The chemical problem at this site on bacterial acylphosphatase is that a short stretch of helix, loop and strand mixes acidic, basic and hydrophobic side chains with exposed backbone. A binder has to cover the greasy parts without burying polar groups unpartnered. All structures and outcomes here were computed, each effect coming from a comparison of predicted interfaces rather than a measurement.

The target sequence: MKYILKGKVFGRVQKVGFRAFTKDIADSLGIQGYVRNLEDGTVEFEAIGEKETLEMFLEKLKEGPKHAFVSDIKYNMEVFEDEDYPKSFDILY

The starting nanobody: QVQLVESGGGLVQAGGSLRLSCAASGITVSSYVMGWYRQAPGKERELVAGIKSNSDTAYYADSVKGRFTISRDNAKNTVYLQMNSLKPEDTAVYYCAARGSGGLMYAYWGQGTQVTVSS

The predicted pose of the binder on its target:
């Protein structure tokens, strides 16, 4: 059963390699979706995958890459029923 | 058992400096994300500074950037908060806290140390 995890990452998370880190993790876990910087200094993401896989993804994001400091992640997870399933995980600008 | 013991608080005039210390036992400070929180009367507790496990990567709240510096001495198993150019609005109880690198909930908290900045 597929879920969608939608979240917003707070802290020192822009200009520190966070989006590339997120994509690398998503690709290694077989997760589809996107990540992008928001103008308020946060990072937004959506991730589609199995529930346990998304939980591992979230744990990795909480750690972040070397030069990032994640202070909080606000997220929601729900069942994904859409037939229009993304084929990859992409960095959006 | 895990203990975080803050020290270095006190009364200081505006513009002055204090250095807070957080001596840890039962954990290795280099293996945890360490944070300094503060709580003023009638306000929510806020994260003012954090330092990442196994690196010198640090976070500062906007209200303290450029004035406060977090650091860690692994040999002494101690985390510091250097507070410069103190303002009356910095008056609060300051708490040391520790969390795992993969979590956002702080598992261990110190008892707090009072910082009072007079005008």
């Amino acid at each position: 059963m597929k879920y969608i995890l939608k979240g917003k990452v707070f802290g020192r998370v822009q200009k520190v390699g966070f989006r590339a880190f997120t994509k690398d993790i998503a690709d290694s876990l077989g997760i589809q979706g996107y990540v992008r910087n928001l103008e308020d200094g946060t990072v937004e993401f959506e991730a589609i995958g199995e529930k346990e896989t998304l939980e591992m993804f979230l744990e990795k994001l909480k750690e972040g890459p070397k030069h990032a400091f994640v202070s909080d992640i606000k997220y929601n997870m729900e069942v994904f029923e859409d037939e229009d399933y993304p084929k990859s995980f992409d960095i959006l600008y | 058992q895990v203990q975080l013991v803050e020290s270095g608080g006190g009364l200081v005039q505006a513009g002055g400096s204090l250095r807070l210390s957080c001596a840890a036992s039962g954990i290795t400070v280099s293996s945890y994300v360490m944070g300094w929180y503060r709580q003023a009367p009638g306000k929510e507790r806020e994260l003012v500074a954090g330092i990442k496990s196994n690196s010198d990567t640090a976070y500062y709240a906007d209200s303290v950037k450029g004035r406060f510096t977090i650091s860690r001495d692994n040999a002494k198993n101690t985390v510091y908060l250097q507070m410069n150019s103190l303002k009356p609005e910095d008056t609060a109880v300051y708490y040391c806290a520790a969390r795992g690198s993969g979590g956002l909930m702080y598992a261990y908290w110190g008892q707090g140390t009072q910082v009072t900045v007079s005008s």

Numbering is sequential along each chain, without an antibody scheme. Each trial modified the best design so far, the parent, and was compared with it.

Trial 1 was I51V, in CDR2. Predicted outcome: essentially no change in affinity. Both side chains only grazed target Phe69, so the lost carbon probably mattered little. The parent kept Ile51.

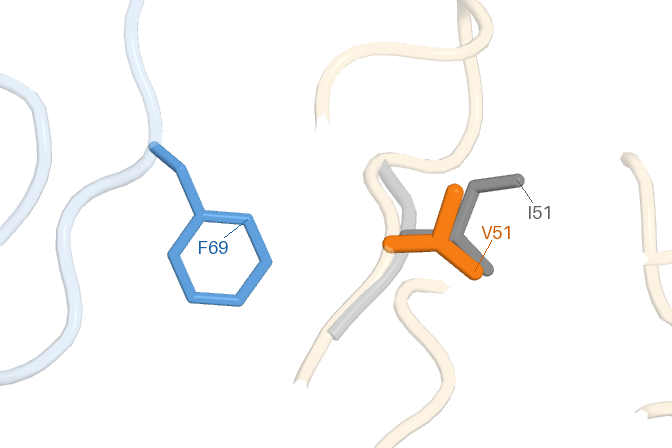
I51V near target Phe69, with the old side chain gray, the new one orange and target residues blue. Dashes in these pictures mark polar contacts in a single prediction; some don't hold up in repeat predictions, and the text doesn't count them.

When it came to T57I, also in CDR2, predicted binding got better, and this became the parent. Thr57 had hydrogen-bonded to the backbone of target Lys66 and rested on His67. Isoleucine gave up that bond but packed against both His67 and Arg12, suggesting that nonpolar contact was worth more here.

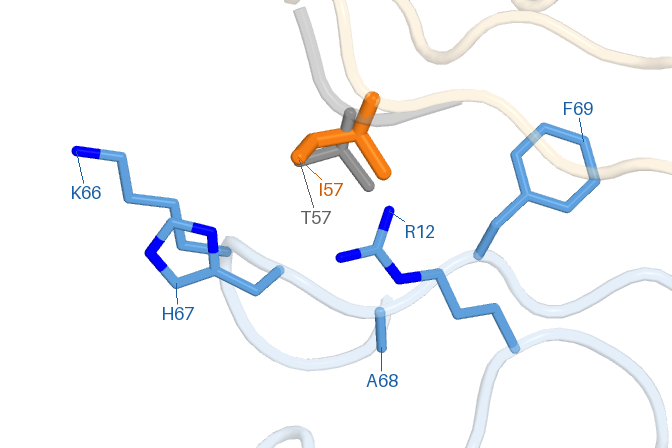
T57I with target Arg12, Lys66 and His67.

Following S101K in CDR3, predicted binding was reduced. Ser101 had only brushed target Lys62 and Glu63. Lysine might have paired with the glutamate, but the variant had no reliable pose, and the contacts did not explain the loss.

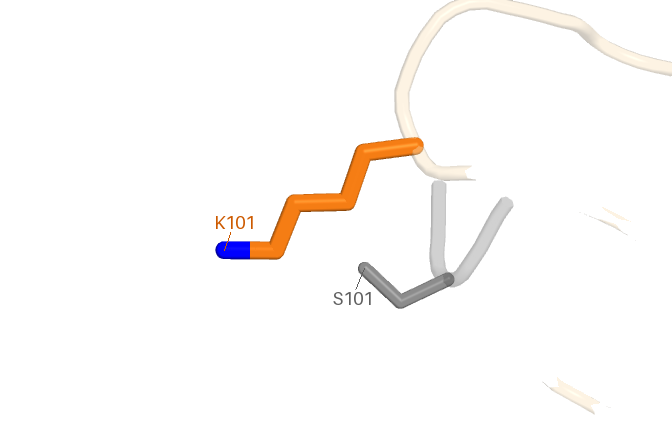
S101K overlaid on the earlier pose.

Trial 4 was I57F. Predicted outcome: a large loss of affinity. Isoleucine's packing on target Arg12 and His67 gave way to an uncertain binding mode. The rigid ring was probably too bulky for that spot.

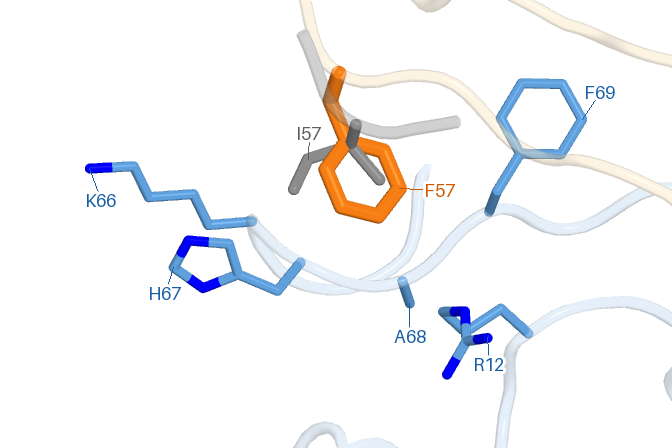
I57F with target Arg12, His67 and Phe69.

With R99G in CDR3, predicted binding got worse, and no dependable complex emerged. Arg99 had hydrogen-bonded to the backbone of target Val70. Glycine has no side chain to offer that strand, and may also have loosened the loop.

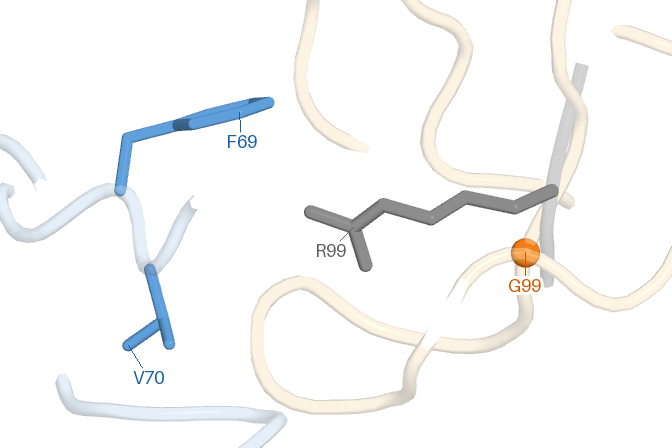
R99G with target Phe69 and Val70.

Following S101V, predicted binding was greatly reduced and the pose was unresolved. Serine's faint contact with target Lys62 and Glu63 explained little, though a branched hydrophobe may have suited those charged neighbors poorly.

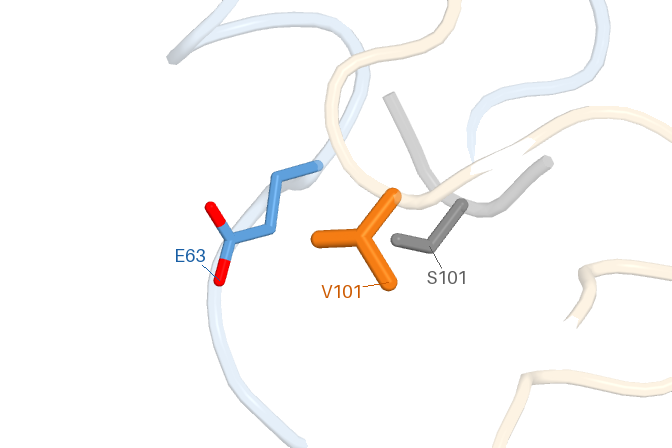
S101V with target Glu63.

Trial 7 was K52H, in CDR2. Predicted outcome: a large loss of affinity. Lys52 had hydrogen-bonded to the backbone of target Glu63, Pro65, Lys66 and Ala68, a job suited to an ammonium group on a long tether. Histidine, shorter and mostly neutral, presumably could not do the same, and gave no credible pose.

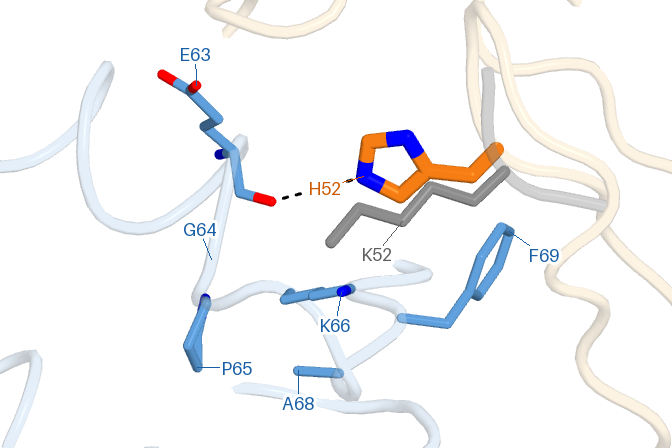
K52H with the target stretch from Glu63 to Phe69.

As for Y59Q in CDR2, predicted binding got much worse. Tyr59 had lain against target Gly11, Phe69 and Ser71. Glutamine could not be placed reliably, probably because a flexible amide was a poor replacement for that broad ring.

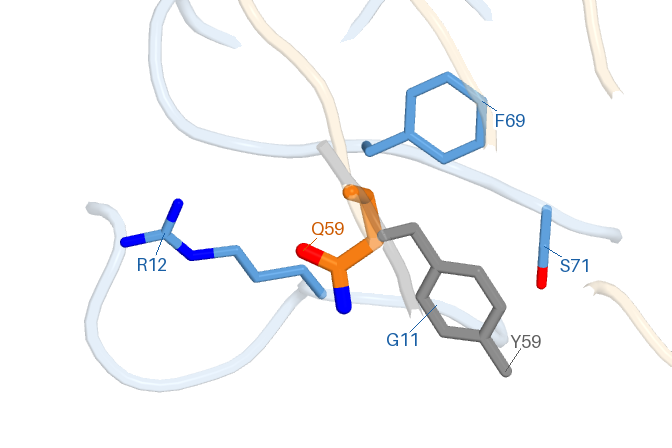
Y59Q with target Gly11, Phe69 and Ser71.

Following S101K, G102R and L104Q together in CDR3, predicted binding was greatly reduced, with no settled pose. Ser101 and Gly102 had only skimmed the target helix, whereas Leu104 had packed against target Lys62, Val70, Asp72 and Ile73. Losing that packing was a plausible cause, but this trial could not separate the substitutions.

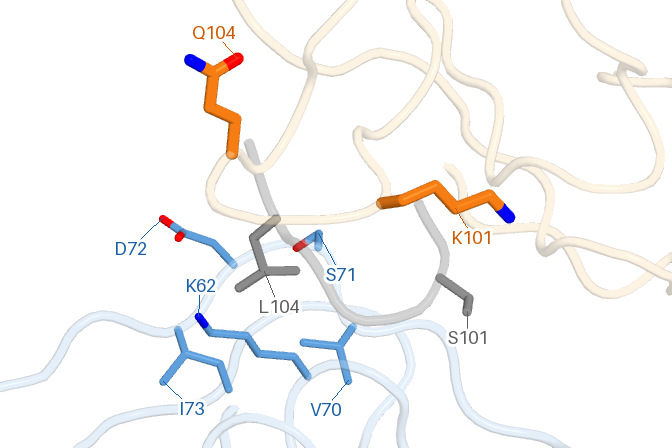
L104Q and S101K overlaid on the earlier pose, with target Lys62 and Val70 to Ile73.

Trial 10 was V33F, in CDR1. Predicted outcome: a large loss of affinity. Val33 already sat against target Phe69, so a phenyl ring likely crowded it, although the variant gave no firm pose to confirm a clash.

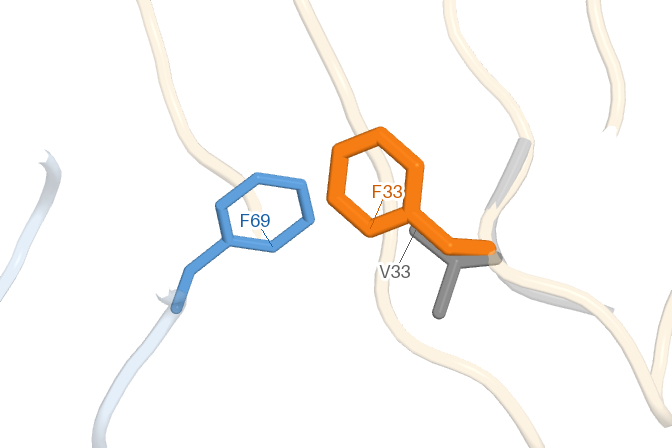
V33F overlaid on the earlier pose, with target Phe69.

When it came to S101K, G102R and M105K together, predicted binding got much better, and all three were carried forward. Where serine and glycine had made glancing contact, Lys101 and Arg102 both formed salt bridges with target Glu63, although Arg102 also approached the like-charged Lys60. Binder position 105 made no consistent contact before or after. Charge pairing was a reasonable explanation, but S101K alone had lost ground, so the credit belonged to the combination.

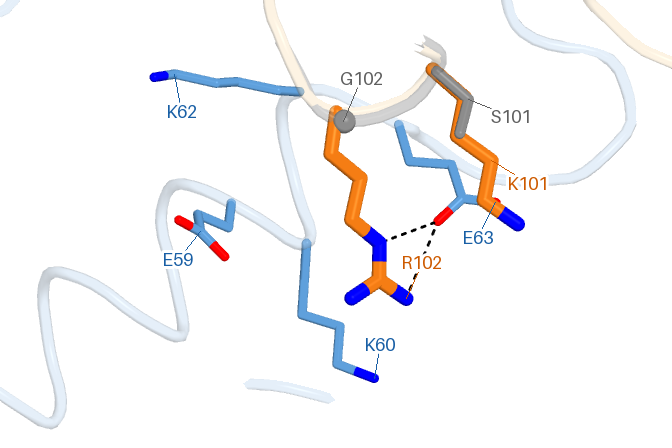
G102R and S101K with target Glu59, Lys60, Lys62 and Glu63.

Following L104Q alone on this new parent, predicted binding was greatly reduced, and the pose became uncertain. Leucine had still been packing on target Lys62, Val70, Asp72 and Ile73. In that arrangement, the partly hydrophobic patch apparently preferred a nonpolar partner.

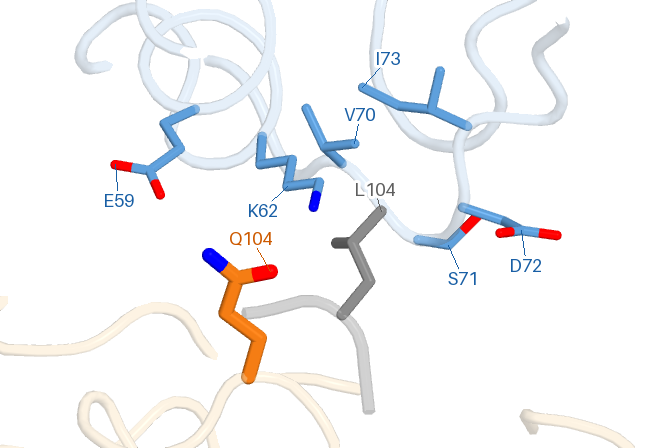
L104Q overlaid on the earlier pose, with target Lys62, Val70, Asp72 and Ile73.

Trial 13 was Y59L. Predicted outcome: a loss of affinity. Leucine retained tyrosine's contacts with target Gly11 and Phe69 and even added Arg12. Taken with the glutamine result, this suggested that a flat aromatic face mattered beyond simple hydrophobicity.

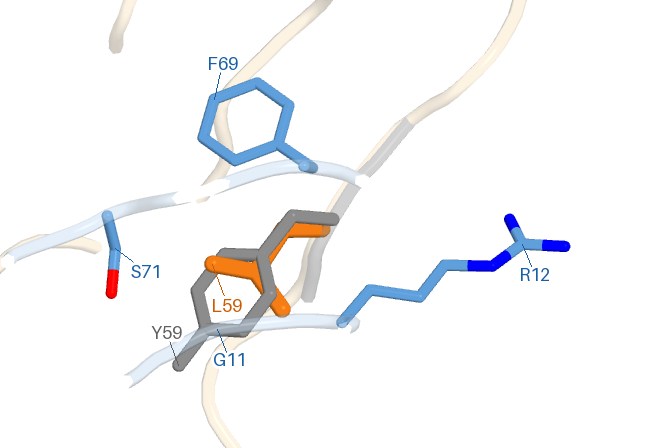
Y59L with target Gly11, Arg12 and Phe69.

With G103A in CDR3, predicted binding got better, making this the parent. Glycine had no steady contact and alanine merely brushed target Lys62, but the surroundings shifted. Binder Leu104 left target Asp72 and Ile73, framework Leu47 met target Ser71, and Arg99 packed against target Lys62 despite their like charges. The methyl group probably worked by favoring a different loop conformation.

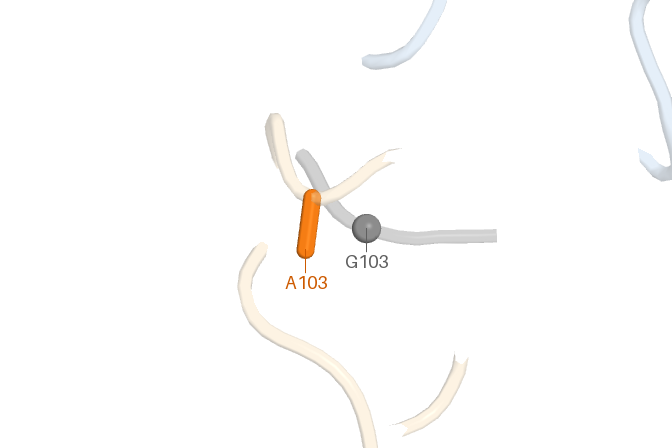
G103A in the binder.

Following G50N in CDR2, predicted binding was reduced. Gly50 had scarcely reached target Phe69, while asparagine packed on Phe69 and Ser71 and hydrogen-bonded to the serine's side chain and backbone. Binder Lys52, Ile57 and Arg99 gained contacts too. However, Leu47 lost target Ser71, and Lys52 lost its bonds to the backbone of target Glu63 and Pro65, which likely outweighed the additions.

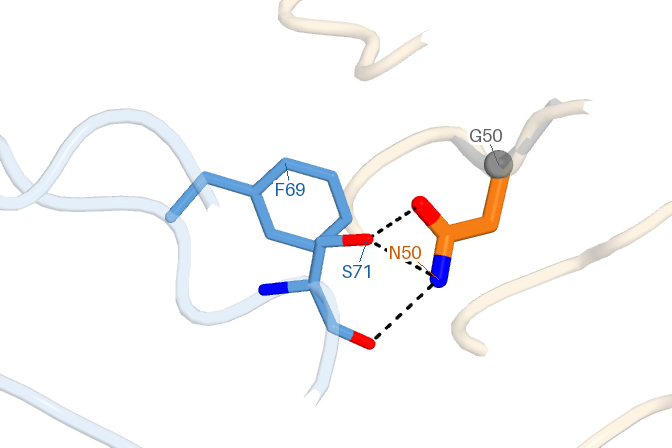
G50N with target Phe69 and Ser71, the old binder overlaid on the new pose.

Trial 16 was K101T. Predicted outcome: a loss of affinity. Threonine still touched target Glu63 but lacked lysine's salt bridge and backbone-to-backbone hydrogen bond, and binder Leu104 lost its contact with target Leu58. In this parent, lysine's charge and reach seemed to help hold CDR3 against the helix.

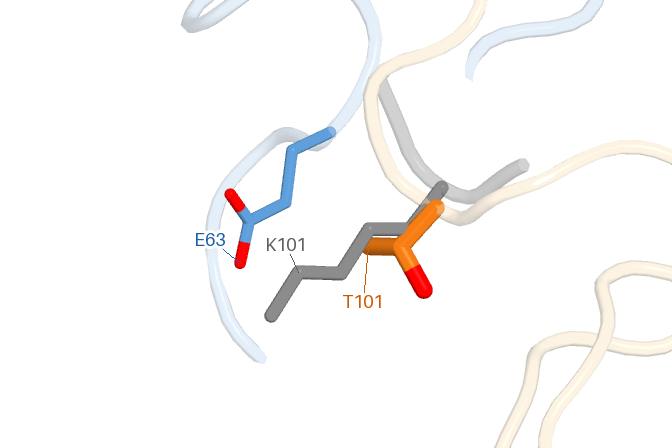
K101T with target Glu63.

When it came to L104Q on the Ala103 parent, predicted binding got better, and the substitution was kept. Leucine had by then been packing on target Leu58 and Lys62. Glutamine preserved the Lys62 packing and the hydrogen bond from its own backbone to that residue, and added a bond to the Leu58 backbone. Only G103A distinguished this parent from that of trial 12, so the shifted loop had probably brought the amide within reach of a partner.

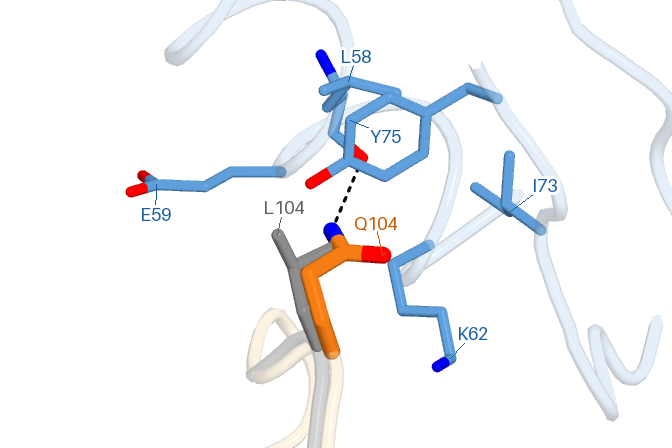
L104Q with target Leu58, Glu59 and Lys62.

Following A103W, predicted binding was greatly reduced, with no trustworthy pose. Alanine had only grazed target Lys62, so lost contact hardly explained it. The large indole may have been incompatible with the loop's shape.

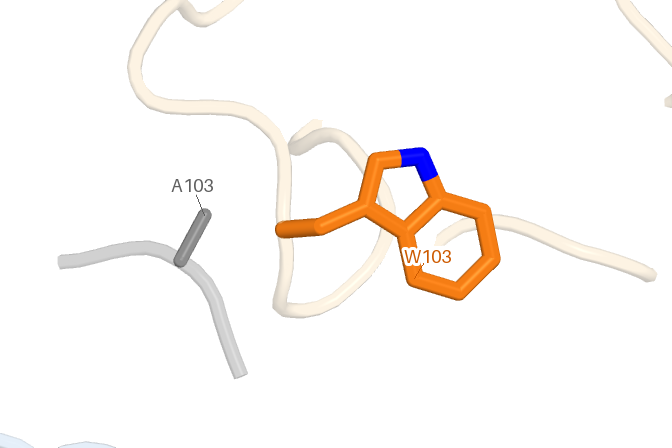
A103W overlaid on the earlier pose.

Trial 19 was R99Y. Predicted outcome: a large loss of affinity. Tyrosine removed a like charge near target Lys62, yet found no convincing binding mode. As with glycine, the likely cost was arginine's long reach to the Val70 backbone, here along with its packing on Lys62.

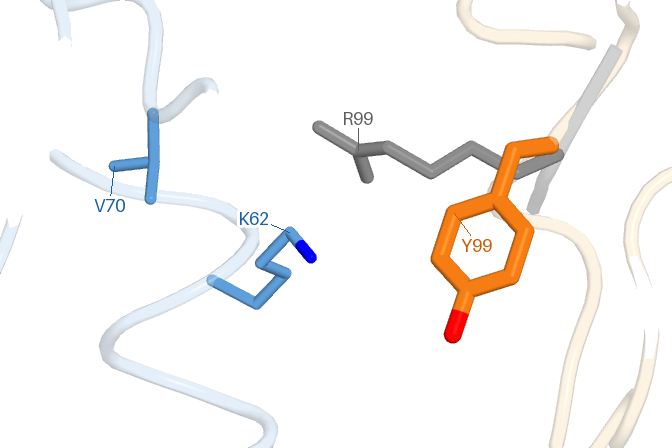
R99Y overlaid on the earlier pose, with target Lys62 and Val70.

The best design was the one from trial 17, carrying T57I, S101K, G102R, G103A, L104Q and M105K. Its interface was modelled confidently, and its predicted binding was far better than the starting nanobody's.

The final sequence: QVQLVESGGGLVQAGGSLRLSCAASGITVSSYVMGWYRQAPGKERELVAGIKSNSDIAYYADSVKGRFTISRDNAKNTVYLQMNSLKPEDTAVYYCAARGKRAQKYAYWGQGTQVTVSS

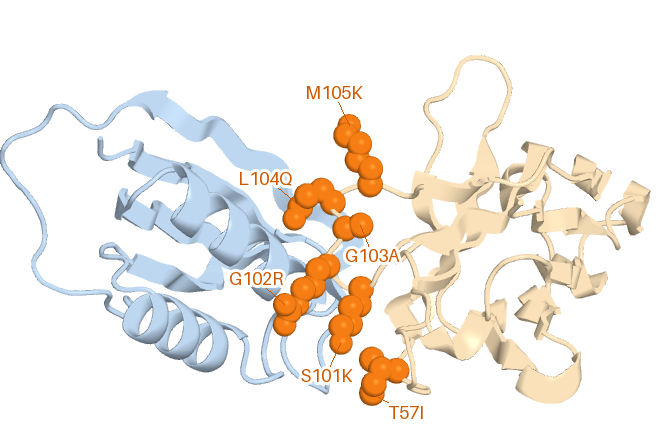
The final complex, with the target pale blue, the binder pale orange and side chains that differ from the start as orange spheres.

For this target, the predictions favored long hydrogen-bond donors aimed at exposed backbone: binder Lys52 for the stretch from target Glu63 to Ala68, and Arg99 for target Val70. Around target Phe69 and the neighboring loops, they favored closely fitted packing, with a small hydrophobe at binder position 33, isoleucine at 57, the tyrosine ring at 59, and glycine left at 50.

Along the target helix, they favored Lys101 and Arg102 paired with target Glu63, introduced together with Lys105, and a small alanine at binder position 103. Position 104 depended on that neighbor, preferring leucine beside Gly103 and glutamine beside Ala103. The predictions argued against bulky aromatics at binder positions 33, 57, 99 and 103, against shortening Lys52, and against buying new contacts at the expense of its backbone bonds.